The starting design is a nanobody that sits against a DUF1828 domain-containing protein, with CDR2 on a target helix and CDR1 and CDR3 reaching nearby acidic residues. All structures and binding effects described here come from a structure prediction model, and none from a laboratory measurement.

Target sequence: MSLFEKQINHYYNETGLERFNKLYSIEYVTNFEDNEGDGITYSQDVNRGTYSDDGNCIYLLSLETDNWVRVAERICNRYGCELDVDNEELVAKEDYILVQTMLAIYAWIEFKEG

Starting nanobody: QVQLQESGGGLVQAGGSLRLSCTTSGFTMRRYIISWFRQAPGEEREFVGEIMSGHSAGRYADSVKGRFTISRDNAKNTFYLQMNSLKTEDTAVYYCARRRPGADRGAEESYDPWGQGTQVTVSS

Computed backbone of the complex, before any changes:
Amino acid sequence: MSLFEKQINHYYNETGLERFNKLYSIEYVTNFEDNEGDGITYSQDVNRGTYSDDGNCIYLLSLETDNWVRVAERICNRYGCELDVDNEELVAKEDYILVQTMLAIYAWIEFKEG
Amino acid sequence: QVQLQESGGGLVQAGGSLRLSCTTSGFTMRRYIISWFRQAPGEEREFVGEIMSGHSAGRYADSVKGRFTISRDNAKNTFYLQMNSLKTEDTAVYYCARRRPGADRGAEESYDPWGQGTQVTVSS
């Protein structure tokens, strides 16, 4: 049973010969919306099997507060998500961990006191 | 080879509008930031604004907030800087440059490549 309806897009490394192109990433497009009104997306690294927000959630958080590292770390710790500060992205072993963390961050942005 | 090229500069009356373009090519990176800078004669280069690939919201210097907007057209590999309510102090050479999200935004070496620049002149 799907937690949410999603569209799946595949991305390939180009080799110059189409029949040898190799899948490296799978993008998932959910029916949840981010704070820009766009569909929330995330990707899976095919080789590592980990999931990432591709930095999209962290970027939006960084627009809202200079303290984004502290905010993101606290929320990541609550849900078991990893914050990659150097690449400014969320990384998780399971997509439900990543999606829960992203939604929590978007809620923080929406309802934070100005 | 990764390249950036600005265009759209020119002469405009104060209060007018102008749209600059930053055309990208050779990018293999999915996640990057396009930053706009400007430099007036005798001044240091000044941050204007930036936007991450795939997003519609950008970050802007206080001096241009509310007047300038960055947008993009993925089909044309082009980012735009829409400049409204122009003032004479907006006169400068405008540059676009690329960096990765985690790079030091204050270090010039964080940006690769830089565009060649386009002149904007605002007359009163």

Numbering runs sequentially along each chain, not by an antibody scheme. The binder's Met52 and His55 rest against the helix's Tyr59, while its His55, Ser56 and Ala57 hydrogen-bond to target Glu36. In CDR1, Arg30 and Arg31 form salt bridges with target Asp54 and Glu89, respectively. Each round alters the incumbent, the best binder so far.

What does Gly58Ala do in CDR2? It is computed to be favorable and is carried forward. Like the glycine, the alanine only grazes target Tyr59 and Leu63. Elsewhere, binder Arg30 gains packing against target Tyr11 and a salt bridge to Glu27, while binder Arg31 loses a hydrogen bond to the target's Asn87 backbone. Alanine may stiffen the loop, but its own contacts do not explain the gain.

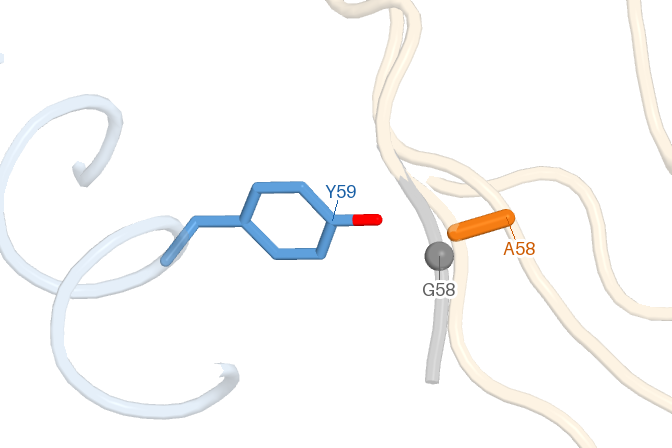
Gly58Ala beside target Tyr59, with the old residue in gray, the new in orange and the target in blue. Only one of the repeated predictions is pictured each time, with dashes for its possible hydrogen bonds; the text counts only contacts that most of the models share.

How does Ile51Phe + Arg98His fare? The pair is far inferior by the score. In the incumbent, Ile51 brushes target Tyr59, and Arg98 in CDR3 forms a salt bridge with target Glu14. The variant cannot be placed reliably. Lost charge pairing or crowding by phenylalanine could be responsible.

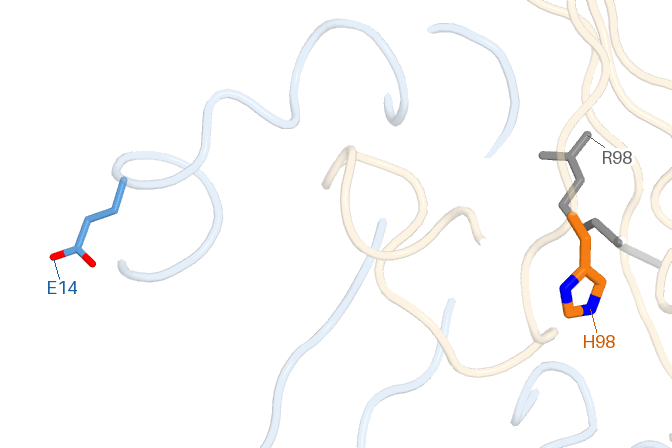
Arg98His with target Glu14.

What follows from Ile51Met + Gly102Lys? It is predicted to be severely damaging. Gly102 in CDR3 lies at the edge of target Asp86, Asn87 and Glu88, where a lysine might seem welcome, yet no dependable pose emerges. The loop may need glycine's small size, or the fault may lie with Met51.

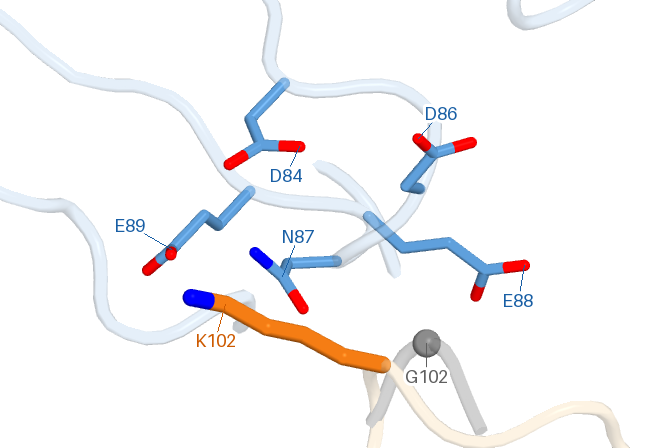
Gly102Lys, laid onto the earlier pose, with target Asp84, Asp86, Asn87, Glu88 and Glu89.

How does Ala57Lys + Glu108Thr compare with the incumbent? It is superior by the score, and both substitutions are kept. Lys57 in CDR2 retains alanine's backbone hydrogen bonds to target Glu36 and Tyr59 and adds packing against Glu36. Position 108 in CDR3 has no lasting target contact before or after. Both changes make the binder more positive, which may suit this acidic surface, so neither earns sole credit.

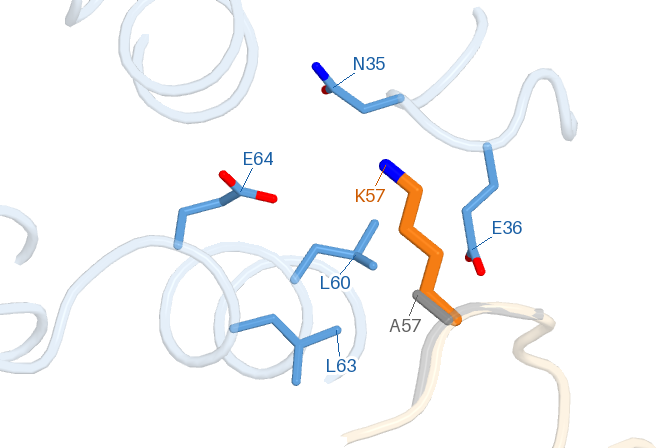
Ala57Lys among target Asn35, Glu36, Leu60, Leu63 and Glu64.

What happens with two new aromatics, Met52Trp + Arg100Phe? The result is computed to be highly unfavorable. Met52 lies against target Gly55 and Tyr59, whereas Arg100 in CDR3 now only skims target Asp86 and Asn87. The variant has no trustworthy placement. Tryptophan may be too bulky beside the helix, though this round cannot separate the two changes.

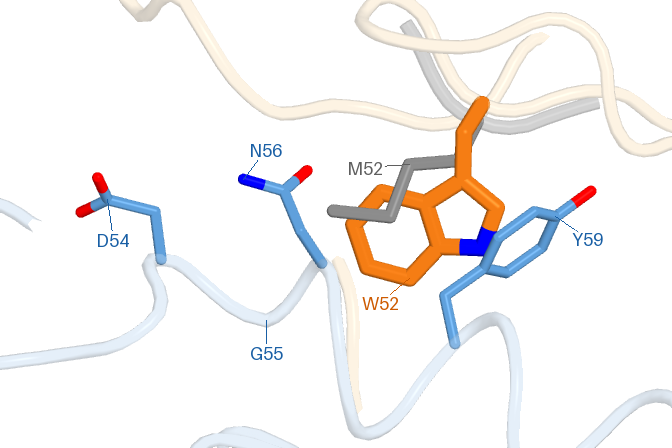
Met52Trp, laid onto the earlier pose, with target Asp54, Gly55, Asn56 and Tyr59.

And Met52Ile alone? It is predicted to bind far more weakly. Methionine supplies packing and a backbone hydrogen bond to target Tyr59, while isoleucine yields no convincing complex. Hydrophobicity alone seems insufficient, and the site probably suits a flexible, unbranched chain.

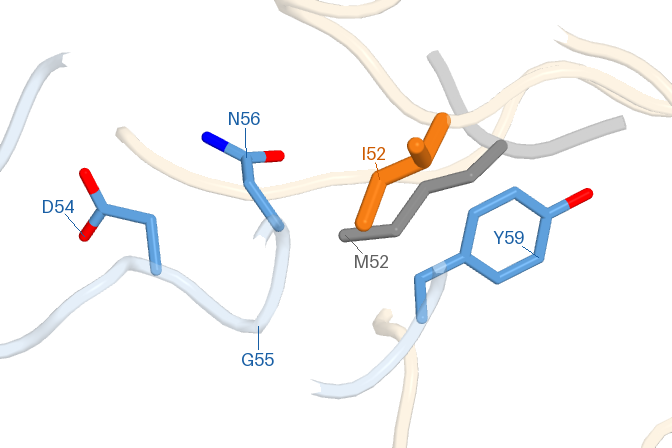
Met52Ile with target Asp54, Gly55, Asn56 and Tyr59.

Where does His55Asp + Ser56Tyr stand? By the score it is greatly inferior. The incumbent's His55 packs against target Glu36, Asn56, Tyr59 and Leu60, and its Ser56 hydrogen-bonds to Glu36. The variant's pose is uncertain. Aspartate could be repelled by that glutamate, and tyrosine may not fit where serine does.

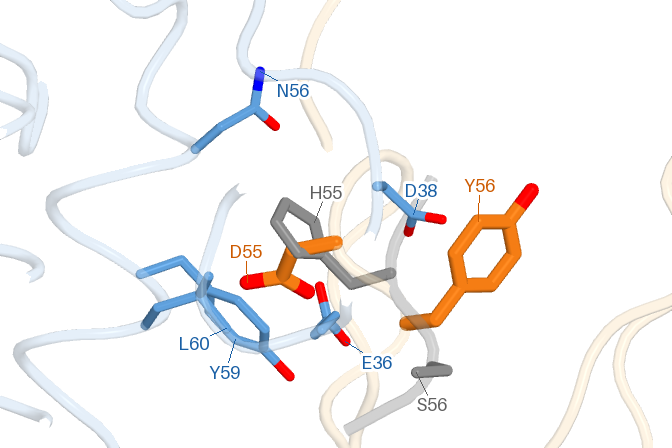
His55Asp + Ser56Tyr, laid onto the earlier pose, with target Glu36, Asp38, Asn56, Tyr59 and Leu60.

What comes of Ala58Trp? It is predicted to be very damaging. Alanine's light contact with target Tyr59 and Leu63 might suggest space to fill, but tryptophan leaves the binder without a reliable pose. There appears to be room for a methyl group and not for a double ring.

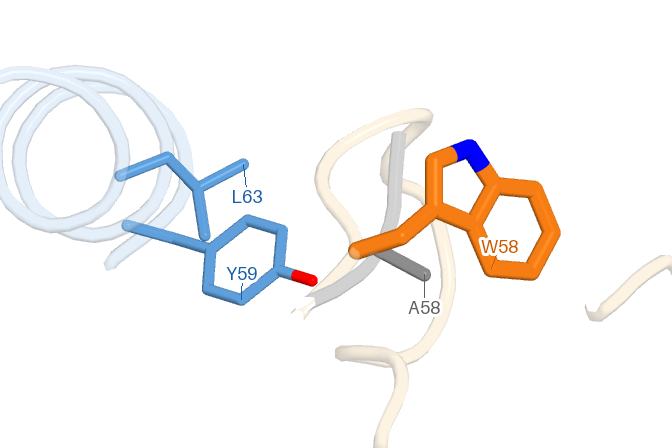
Ala58Trp, laid onto the earlier pose, with target Tyr59 and Leu63.

What does the isomer swap Ile51Leu bring? It is computed to be strongly unfavorable. Leucine loses isoleucine's faint contact with target Tyr59, the binder shifts, and its Arg31 gives up a hydrogen bond to the target's Asp54 backbone. Ile51 probably supports the shape of CDR2, which would also fit both earlier rounds that replace it.

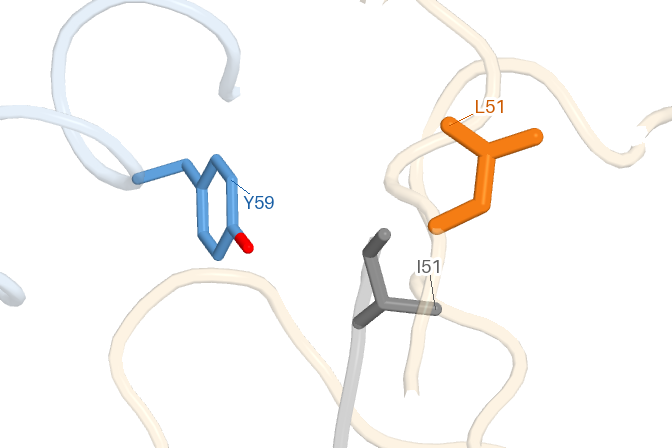
Ile51Leu near target Tyr59.

How does the design respond to His55Ala? It is predicted to bind much more weakly. Histidine's hydrogen bonds to target Glu36 and Asn56 vanish, and of its packing only that against Tyr59 survives. Binder Met52 and Ser56 also lose hydrogen bonds to target Tyr59 and Glu36, respectively. New contacts, including a salt bridge from binder Lys57 to target Glu36, apparently cannot compensate.

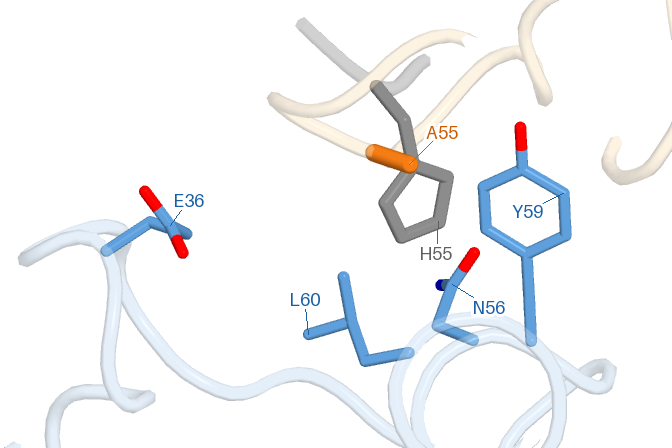
His55Ala with target Glu36, Asn56, Tyr59 and Leu60.

What is the effect of Pro101His in CDR3? It is predicted to be advantageous and joins the incumbent. Proline hardly reaches target Asp86, Asn87 and Glu88. Histidine hydrogen-bonds to the backbones of target Gly55 and Glu88 and packs against both, as well as Tyr59, so its polar ring plausibly ties CDR3 to the patch that CDR2 holds. Meanwhile, binder Arg31 trades target Asp54 and Glu89 for Glu27, Thr41 and Asn56, and binder His55 loses its hydrogen bond to target Glu36.

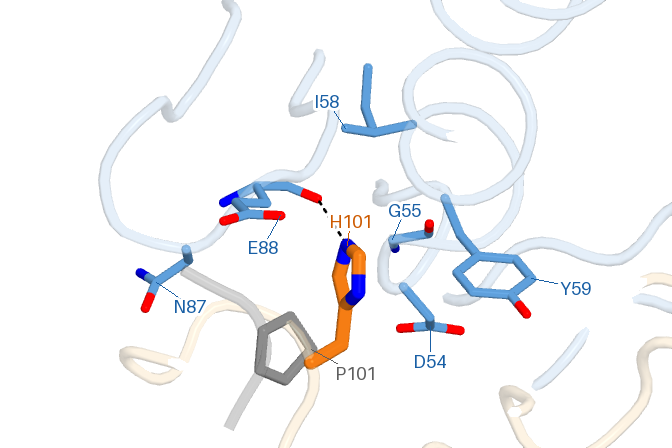
Pro101His among target Asp54, Gly55, Ile58, Tyr59, Asn87 and Glu88.

How does Ser56Gly turn out? The variant is far inferior by the score. Ser56 now hydrogen-bonds to target Asp38 through both backbone and side chain, and with glycine no credible pose is found. Removing the hydroxyl probably costs a partner for the carboxylate and may loosen the loop.

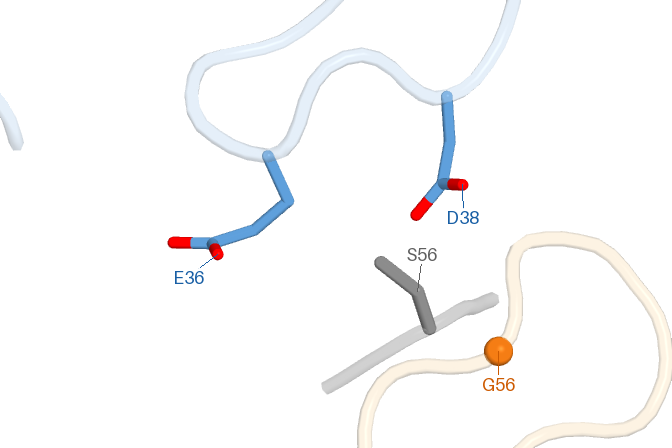
Ser56Gly, laid onto the earlier pose, with target Glu36 and Asp38.

What if Lys57Ala + His101Pro restores two starting residues? This is computed to be very unfavorable. Lys57 by now forms salt bridges with target Glu36 and Glu64 and leans on Leu63, whereas alanine offers only backbone hydrogen bonds. Proline gives up histidine's hold on target Gly55, Tyr59 and Glu88. Both losses may matter, in unknown proportions, and the incumbent keeps Lys57 and His101.

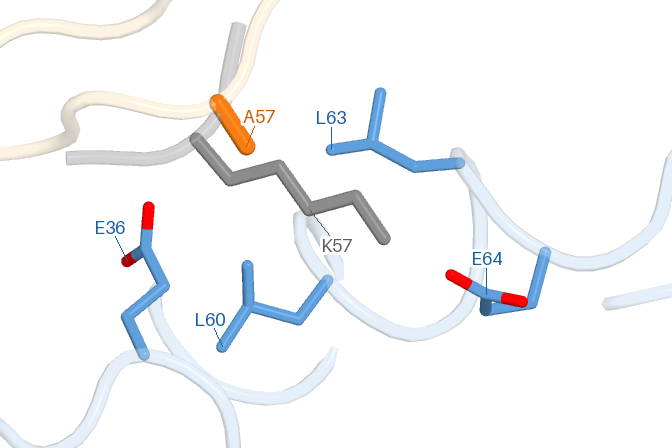
Lys57Ala with target Glu36, Leu60, Leu63 and Glu64.

What does Arg31Leu do in CDR1? It is predicted to be tolerated, ranking about level, so the incumbent stays. Arginine's salt bridge to target Glu27 and hydrogen bonds to Thr41 and Asn56 give way to packing against Asp54. Binder His55 regains its contacts with target Glu36, which may help offset the loss.

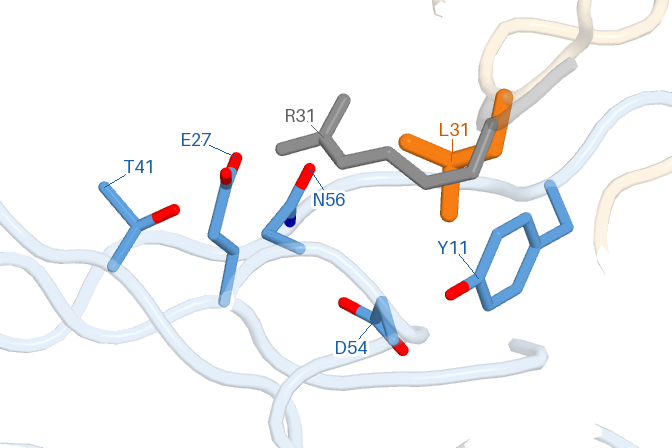
Arg31Leu with target Tyr11, Glu27, Thr41, Asp54 and Asn56.

And Arg31Asn at the same position? It is computed to be roughly neutral and is not adopted. In place of arginine's contacts, asparagine rests against target Asp54 and hydrogen-bonds to its backbone. Charged, hydrophobic and polar residues fare alike here, suggesting that a well-connected side chain can still be replaceable.

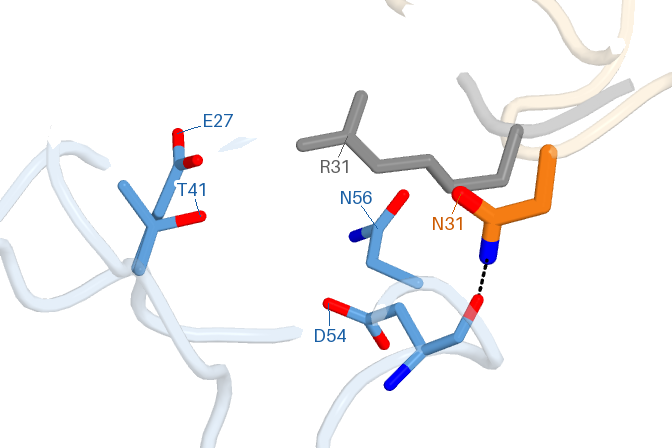
Arg31Asn with target Glu27, Thr41, Asp54 and Asn56.

How does Arg59Tyr in CDR2 compare? It is predicted to bind far more weakly. Tyrosine keeps the packing against target Leu63 but lacks arginine's hydrogen bond to Ser62. Binder Met52 and Lys57 lose their backbone hydrogen bonds to target Tyr59, which gains one from binder Glu50. The rigid ring may unseat CDR2, and the lost charge may add to the cost.

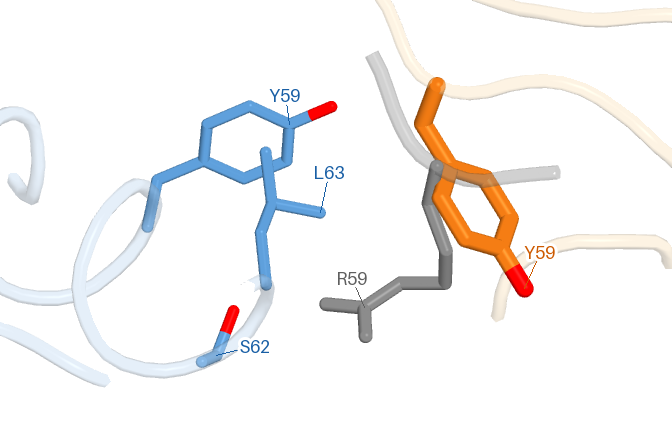
Arg59Tyr with target Tyr59, Ser62 and Leu63.

The best design overall carries Ala57Lys + Gly58Ala + Pro101His + Glu108Thr. It is far superior to the start by the score, and its interface is predicted with confidence.

Final nanobody: QVQLQESGGGLVQAGGSLRLSCTTSGFTMRRYIISWFRQAPGEEREFVGEIMSGHSKARYADSVKGRFTISRDNAKNTFYLQMNSLKTEDTAVYYCARRRHGADRGATESYDPWGQGTQVTVSS

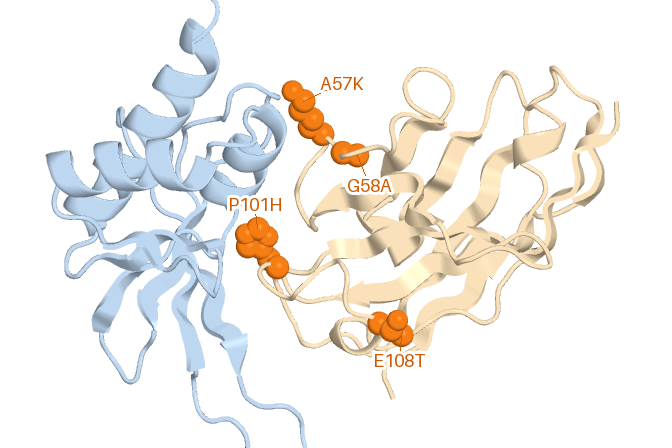
The final complex, with the target in pale blue, the binder in pale orange and side chains that differ from the start as orange spheres.

Against this target, the predictions favor a binder that surrounds the helix's Tyr59 and offers hydrogen-bond donors and positive charge to the acidic residues nearby. CDR2 carries most of the interface, with a flexible methionine at 52, a histidine that both packs and hydrogen-bonds at 55, a small hydroxyl side chain at 56, and long basic side chains at 57 and 59. Ile51 and a small alanine at 58 are preferred despite scant contact, and histidine at 101 brings CDR3 onto the same patch. In CDR1, Arg30 pairs with target Glu27 and Asp54 but is never varied, while position 31 accepts quite different residues. The predictions argue against branching at 52, bulk at 58, tyrosine at 59, trimming 55 or 56, and even a conservative substitution at 51.